# Side-chain swaps in a nanobody against a Streptomyces DUF7848 protein

The target was a DUF7848 domain-containing protein from Streptomyces, possibly just one domain of it: MTVRAVLRHVRQVMRRHPSAETTATARCLDPDCRWTAAPTGNADVCTDMCIEHTGRTGHTTFLREFSEVAVVERVP

The starting binder was a 121-residue nanobody: QVQLVESGGGLVQAGGSLRLSCAASGFIDDDSYIWWYRQAPGKEREWVAAISLATGKTWYADSVKGRFTISRDNAKNTVYLQMNSLKPEDTAVYYCNVAVLDRSRRRNQYWGQGTQVTVSA

Predicted complex (target, then binder):
Amino acid sequence: MTVRAVLRHVRQVMRRHPSAETTATARCLDPDCRWTAAPTGNADVCTDMCIEHTGRTGHTTFLREFSEVAVVERVP
Amino acid sequence: QVQLVESGGGLVQAGGSLRLSCAASGFIDDDSYIWWYRQAPGKEREWVAAISLATGKTWYADSVKGRFTISRDNAKNTVYLQMNSLKPEDTAVYYCNVAVLDRSRRRNQYWGQGTQVTVSA
Repeated sequence: MTVRAVLRHVRQVMRRHPSAETTATARCLDPDCRWTAAPTGNADVCTDMCIEHTGRTGHTTFLREFSEVAVVERVP
Repeated sequence: QVQLVESGGGLVQAGGSLRLSCAASGFIDDDSYIWWYRQAPGKEREWVAAISLATGKTWYADSVKGRFTISRDNAKNTVYLQMNSLKPEDTAVYYCNVAVLDRSRRRNQYWGQGTQVTVSA
């Protein structure tokens, strides 16, 4: 008995890998400022650290970097 | 130039408590944070908590929020991690870290050697 696969275009979605942590880092871009936020597992924490820095210094511009492991899954 | 030494780890039963210390020597500027990370065998190093040296504000990973508390003793240049309601999943080597400006105006990370925390069921 042969099972024939029926191939159609199946919806695919990208999801964050459930077992891998995200990372978020930031550094202040104000001239002569060397402030950084080291990697955390939480983008909201990174955001809050940037906001706290602005409250202390008035510096408003940051380079942020985010990374995650993602997986493509078929949706039935 | 900057040295960090963790202490206070040990073996404890689930539900118990431990207090870790991170003692720093050398110059650390006020714009720095003290970070706690942990690494379990076979896993990637994971961020746990942080404290701002400028403001004393604290942040926690979701997995430890409500159970762990980070605090600072300004007189001793020491940061503490109070770990309550410990679970076997908290078993790891715990590291503290700081990023400090070097003479080239870049922040370099300094790590302690780590302290083992083991939580038995």

The site combined a target helix, presenting Val45, Asp48, Met49, Glu52 and Arg56, with a loop stretch from Arg34 to Thr40. The nanobody's CDR2 lay along the helix, CDR3 met the loop, and CDR1 and the framework touched both. Residues are numbered sequentially along each chain, not by an antibody scheme.

All structures and binding effects here were computed, not measured. Each variant was built on the current lead and compared with it.

## Threonine 55 to aspartate

Swapping CDR2 threonine 55 to aspartate was predicted to impair binding. Thr55 had hydrogen-bonded to and packed against the target's Glu52. The variant had no reliable pose, but a carboxylate would plausibly repel that glutamate.

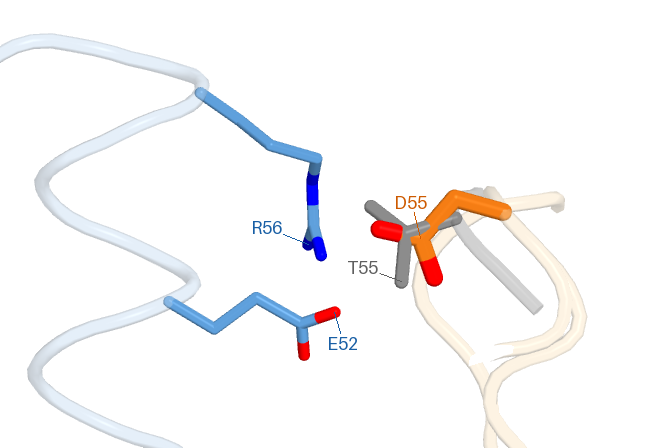
Threonine 55 to aspartate near Glu52 and Arg56, with the old side chain gray, the new one orange and target residues blue. In every panel, a dashed line is a polar contact in that particular model; a bond that most other predictions lack is treated as absent in the text.

## Threonine 55 to tryptophan, lysine 57 to arginine

Changing threonine 55 to tryptophan and lysine 57 to arginine made binding less likely, by the model. These CDR2 residues had held the target's Glu52 and Asp48, the latter through a salt bridge. The variant could not be placed confidently, and neither swap could be blamed individually.

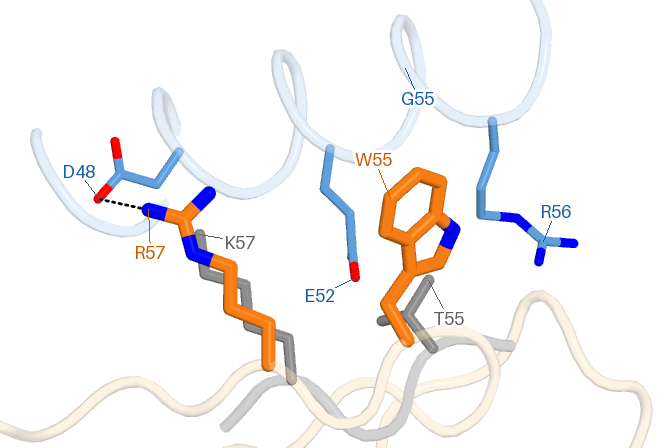
Threonine 55 to tryptophan and lysine 57 to arginine, near target Asp48, Glu52 and Arg56.

## Tyrosine 33 to arginine

In CDR1, tyrosine 33 to arginine was predicted to be harmful. The tyrosine had packed on the target's Trp35 and hydrogen-bonded to it and Glu52. No dependable pose emerged; a flexible, charged chain probably substituted poorly for the ring.

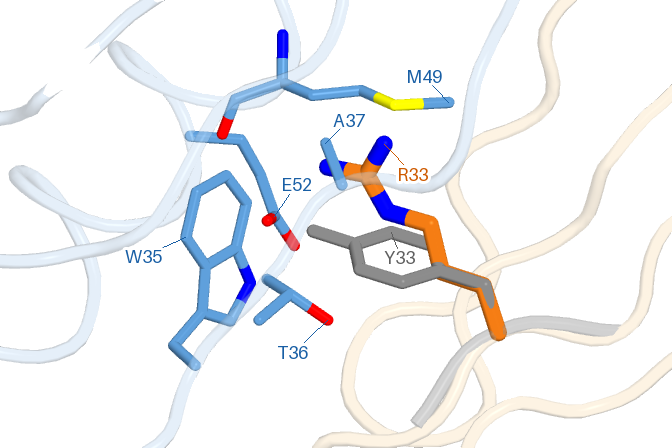
Tyrosine 33 to arginine, overlaid on the earlier pose near target Trp35, Met49 and Glu52.

## Arginine 105 to glycine

CDR3's arginine 105 to glycine was predicted to improve binding greatly. Arg105 had packed against the target's Arg34 and made a backbone hydrogen bond to it, but this put like charges together. Gly105 instead bonded through its backbone to the target's Arg27.

Nearby, the binder's Val100 gained packing on Arg34, while Leu101 gained packing on Arg27 and a backbone-to-backbone bond with Arg34. Less repulsion and more flexibility may have let CDR3 settle. This variant became the current lead.

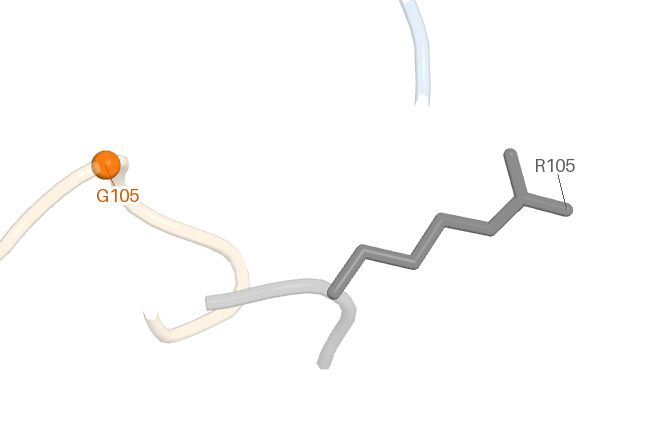
Arginine 105 to glycine, with the old binder overlaid on the new pose and no target residue near enough to draw.

## Alanine 54 to tryptophan

Replacing CDR2 alanine 54 with tryptophan was expected to reduce affinity sharply. Both residues packed on the target's Arg56, and the binder's Ser52 and Thr55 gained contacts with Glu52. However, the newly acquired contacts of Val100 and Leu101 vanished, suggesting that the bulky ring shifted this binder's seating.

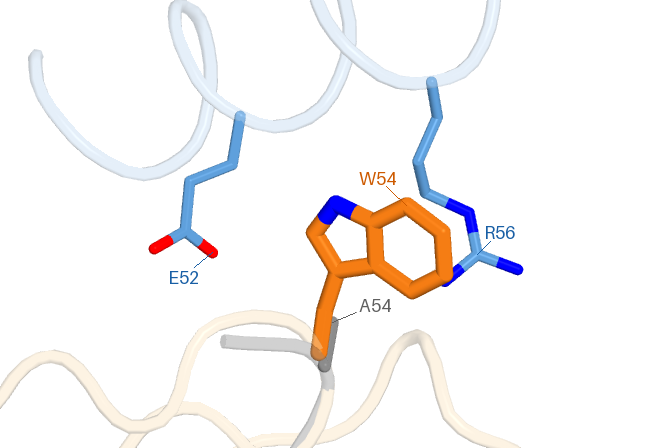
Alanine 54 to tryptophan by target Glu52 and Arg56, with the old binder overlaid on the new pose.

## Leucine 101 to histidine

With CDR3 leucine 101 changed to histidine, the model found binding far less likely and offered no trustworthy pose. Leu101 had packed against the target's Arg27, Arg34, Trp35 and Thr36, with backbone bonding to Arg34. A polar ring may have fitted that niche poorly.

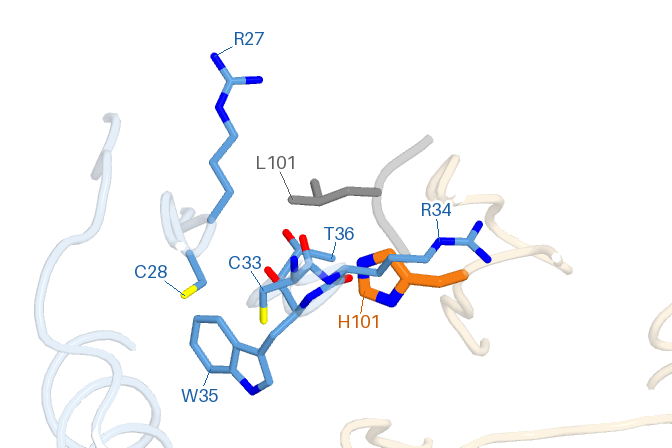
Leucine 101 to histidine, overlaid on the earlier pose near target Arg27, Arg34, Trp35 and Thr36.

## Tryptophan 35 to valine, alanine 54 to tryptophan

Together, the binder's tryptophan 35 to valine and alanine 54 to tryptophan were predicted to improve binding. The old CDR1 tryptophan had covered the target's Ala37, Ala38, Thr40 and Met49, whereas valine only grazed Ala38 and Pro39. Trp54 now packed on Glu52 as well as Arg56.

The binder's Asp30 gained a salt bridge to Arg56, Tyr33 reached Ala38, and Trp47's backbone bonded to Glu21, although CDR3 lost some hold on Arg34. Since Trp54 alone had fared badly, the smaller valine perhaps allowed a seating that accommodated it. Valine was never tried alone, and both swaps entered the current lead.

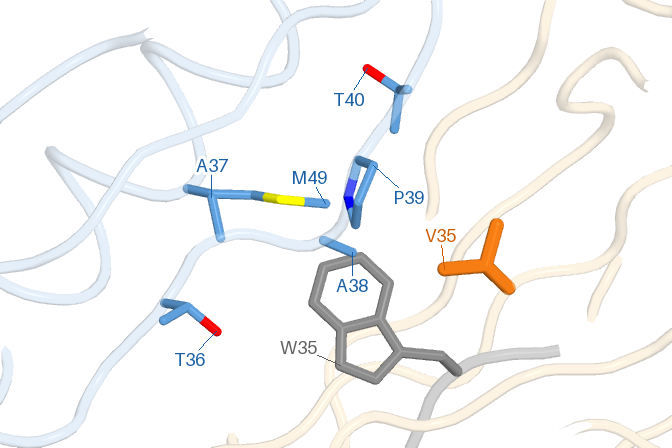
The binder's tryptophan 35 to valine, near target Ala37, Ala38, Pro39, Thr40 and Met49.

## Aspartate 30 to lysine, leucine 101 to tyrosine

Pairing aspartate 30 to lysine with leucine 101 to tyrosine was expected to reduce affinity. Tyr101 extended its predecessor's packing on the target's Arg34 to Arg27 and Thr36, and the binder's Arg103 also met Arg34. Lys30 lost the salt bridge to Arg56. That charge reversal was a plausible cause, though the swaps were not separated.

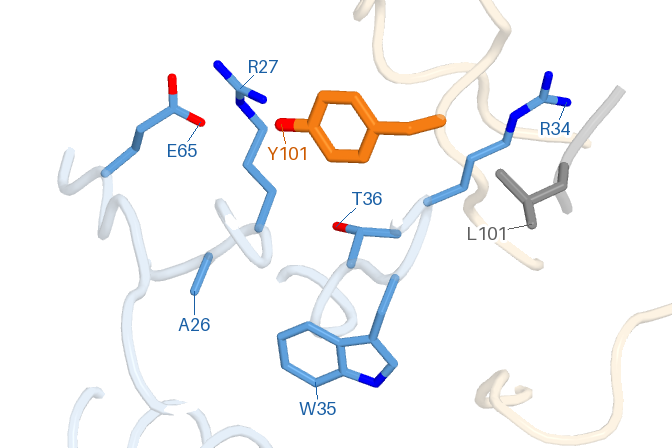
Leucine 101 to tyrosine near target Arg27, Arg34 and Thr36, with the old binder overlaid on the new pose.

## Tyrosine 33 to alanine

Trimming tyrosine 33 to alanine was predicted to be very harmful. Packing on the target's Trp35, Ala38 and Met49 shrank to a brush with Met49, and the hydrogen bonds to Trp35 and Glu52 disappeared. A new bond from the binder's Asp31 to the target's His53 apparently could not compensate.

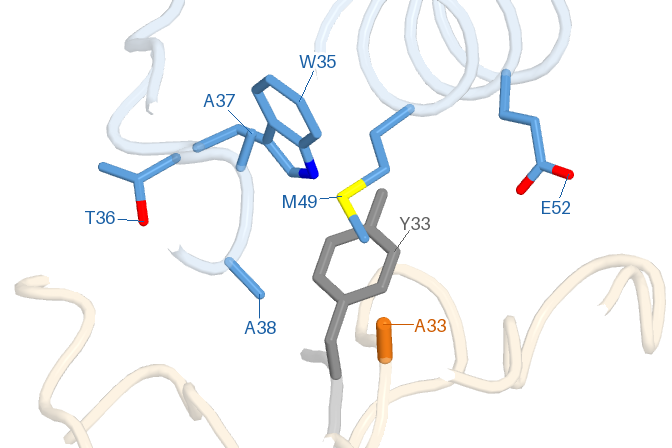
Tyrosine 33 to alanine among target Trp35, Ala38, Met49 and Glu52.

## Aspartate 30 to asparagine

CDR1's aspartate 30 to asparagine was predicted to impair binding. The similarly sized but neutral amide kept no steady contact, suggesting that charge mattered opposite the target's Arg56. The binder's Trp54 and Trp59 also lost packing on Glu52 and Asp48, respectively.

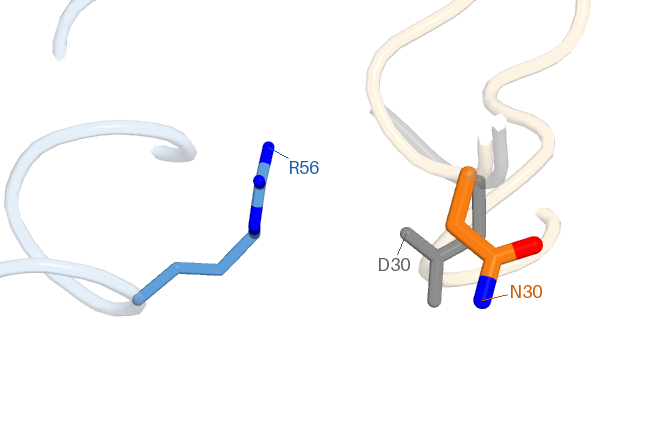
Aspartate 30 to asparagine beside target Arg56.

## Tryptophan 54 to isoleucine

Tryptophan 54 to isoleucine was predicted to be harmless, with no clear gain, so the current lead stayed. Isoleucine packed on the target's Arg56 but not Glu52, and the binder's Asp30 lost its salt bridge. Neither the ring nor that bridge seemed indispensable in every setting.

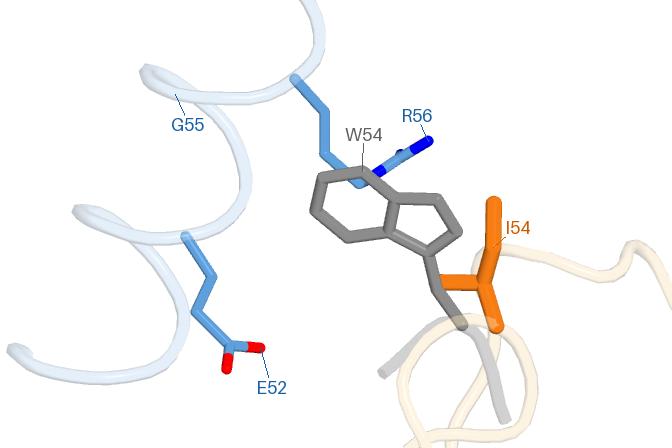
Tryptophan 54 to isoleucine near target Glu52 and Arg56.

## Arginine 107 to tyrosine

Binding was much less likely, by the model, after changing CDR3 arginine 107 to tyrosine. Arginine had bonded to the backbone of the target's Arg34 and packed on Thr36. Tyrosine bonded to Thr36's backbone and packed from Thr36 through Pro39. That broader contact may have cost the fit at the helix, where the binder's Asp30 lost Arg56 and Trp54 lost Glu52.

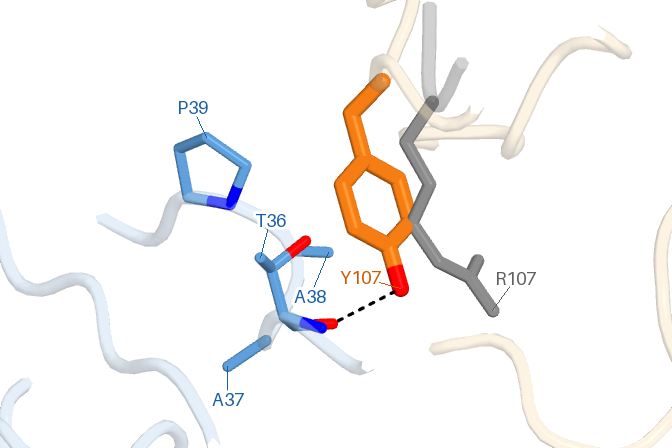
Arginine 107 to tyrosine along target Thr36 to Pro39, with the old binder overlaid on the new pose.

## Tyrosine 33 to arginine in the current lead

Tyrosine 33 to arginine, tried on this later background, was predicted to impair binding severely. No credible pose was found. Arginine could in principle pair with the target's Glu52, but presumably could not reproduce the ring's fit against Trp35, Ala38 and Met49.

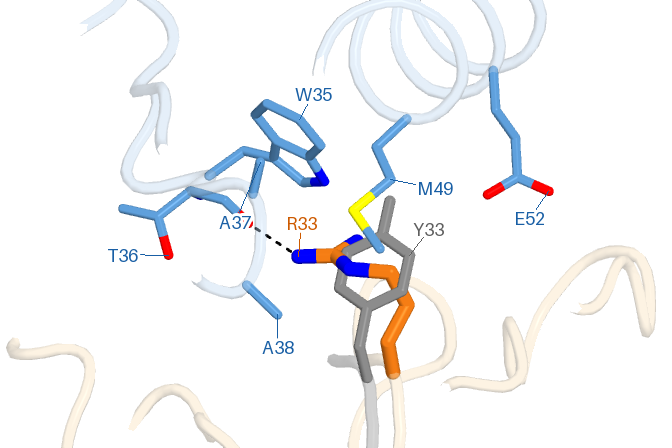
Tyrosine 33 to arginine near target Trp35, Ala38, Met49 and Glu52.

## Aspartate 31 to alanine, tyrosine 33 to leucine

A large drop in affinity was expected from aspartate 31 to alanine combined with tyrosine 33 to leucine. Asp31 had packed on the target's Trp35 and formed a salt bridge with Arg56. The pair removed that charge along with Tyr33's ring and hydroxyl. The pose was uncertain, and either swap could have been responsible.

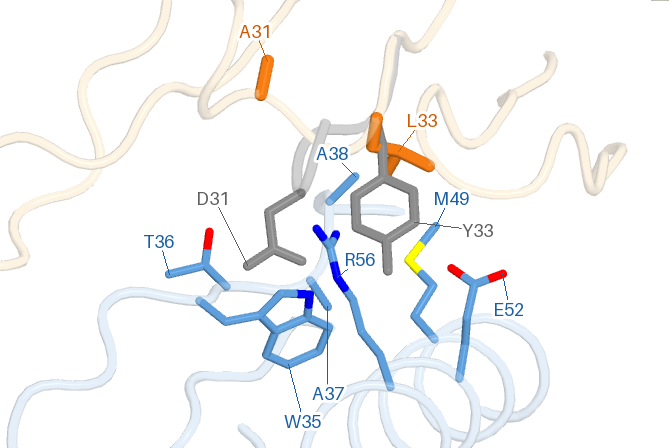
Aspartate 31 to alanine and tyrosine 33 to leucine, overlaid on the earlier pose near target Trp35, Glu52 and Arg56.

## Threonine 55 to tyrosine

The model predicted that threonine 55 to tyrosine would be harmful. Tyrosine still packed on the target's Glu52 but lost the hydrogen bond, while the binder's Asp30 lost Arg56 and Trp54 lost Glu52. The position seemed to need a hydroxyl close to the backbone.

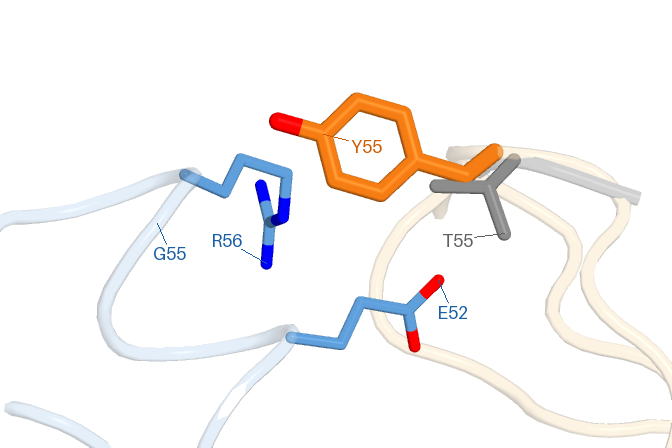
Threonine 55 to tyrosine near target Glu52 and Arg56.

## Tryptophan 59 to histidine

In CDR2, tryptophan 59 to histidine was predicted to impair binding strongly. Histidine kept the packing on the target's Val45 and Asp48 and the hydrogen bond to Asp48, but traded Met49 for Asp44.

The binder's Tyr33 moved from the target's Trp35 and Ala38 toward Val45 and Glu52, and framework Tyr37 lost its bond to Pro39's backbone. The smaller ring apparently let the interface slip.

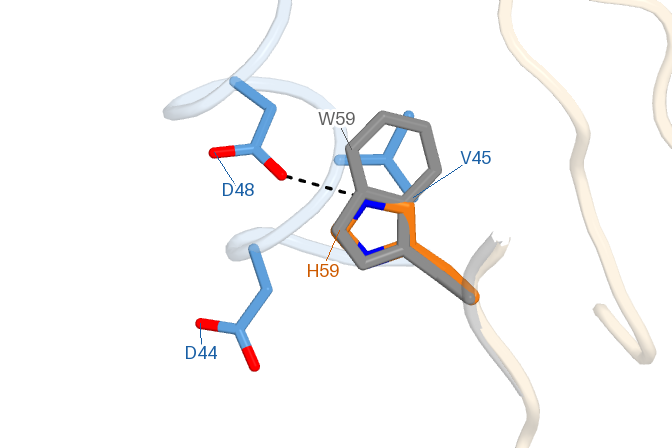
Tryptophan 59 to histidine by target Asp44, Val45 and Asp48, with the old binder overlaid on the new pose.

## Alanine 50 to lysine

CDR2's alanine 50 to lysine made binding far less likely, by the model. Alanine had only just reached the target's Met49. The variant had no convincing pose, but a long, charged chain probably lacked room on this largely nonpolar patch.

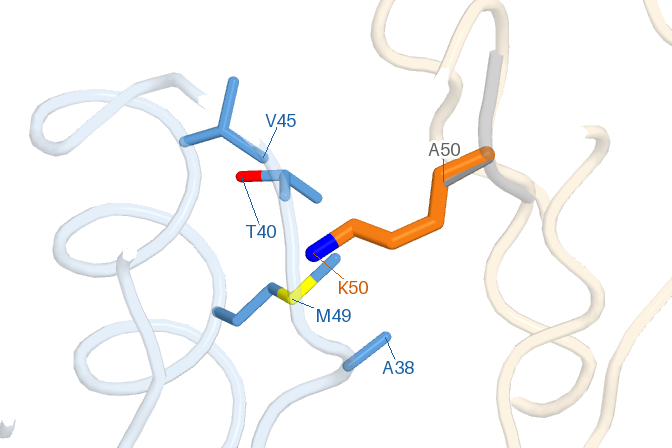
Alanine 50 to lysine, overlaid on the earlier pose near target Ala38, Thr40, Val45 and Met49.

## Tryptophan 59 to methionine

Exchanging tryptophan 59 for methionine was expected to reduce affinity substantially. Methionine packed on the target's Asp44, Val45 and Asp48, losing Met49 and the hydrogen bond. The binder's Tyr33 and Tyr37 changed as they had with histidine. With both a polar and a greasy replacement faring badly, tryptophan's broad shape seemed to matter most.

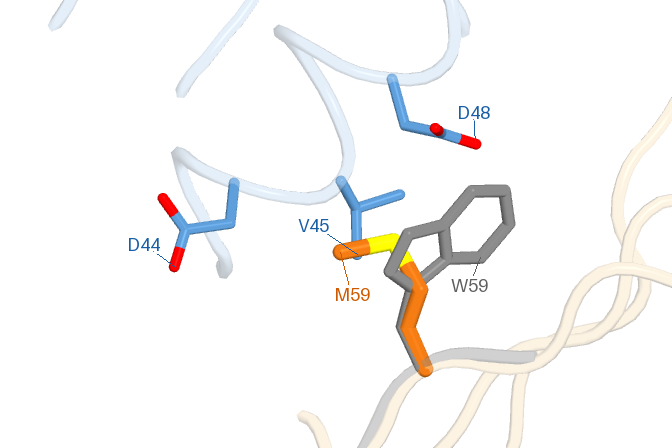
Tryptophan 59 to methionine by target Asp44, Val45 and Asp48, with the old binder overlaid on the new pose.

## Glutamine 109 to isoleucine

CDR3's glutamine 109 to isoleucine was expected to enhance affinity. Both side chains merely skimmed the target's Pro39, so the contacts did not explain the gain. The swap was kept.

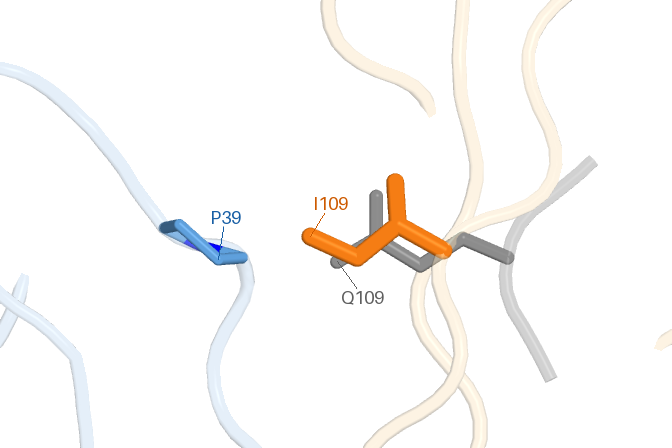
Glutamine 109 to isoleucine near target Pro39.

## The resulting design

The best design carried tryptophan 35 to valine, alanine 54 to tryptophan, arginine 105 to glycine and glutamine 109 to isoleucine. It had a confidently modelled interface and was predicted to bind far better than the start.

Its sequence was: QVQLVESGGGLVQAGGSLRLSCAASGFIDDDSYIVWYRQAPGKEREWVAAISLWTGKTWYADSVKGRFTISRDNAKNTVYLQMNSLKPEDTAVYYCNVAVLDRSGRRNIYWGQGTQVTVSA

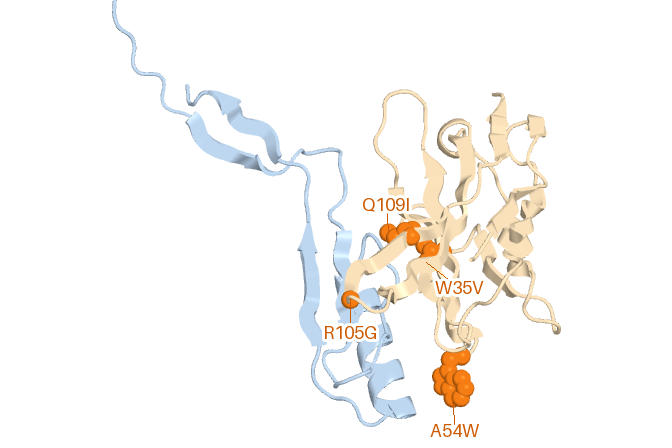
The final complex, with the target pale blue, the binder pale orange and the changed side chains as orange spheres.

## What this target wants from a binder

The predictions favored large aromatic anchors: the binder's Tyr33 between the target's loop and helix, and Trp59 against Val45, Asp48 and Met49. Along the helix, they favored acidic residues at binder positions 30 and 31 facing Arg56, Thr55's short hydroxyl at Glu52, and Lys57 opposite Asp48. Position 54 accepted tryptophan or isoleucine alongside Val35. Framework Tyr37 and Trp47 also lined the interface but were never varied.

In CDR3, the predictions favored leucine at 101, glycine at 105 and, for unclear reasons, isoleucine at 109. They also favored Arg107, which in the final model reached the target's Thr25, Ala26, Thr36 and Pro39 and formed a salt bridge with Glu65.

They argued against shrinking either aromatic anchor, putting lysine at 50 or acid or bulk at 55, and placing arginine at 105 beside the target's Arg34. Extra local packing was often no help when contacts elsewhere gave way.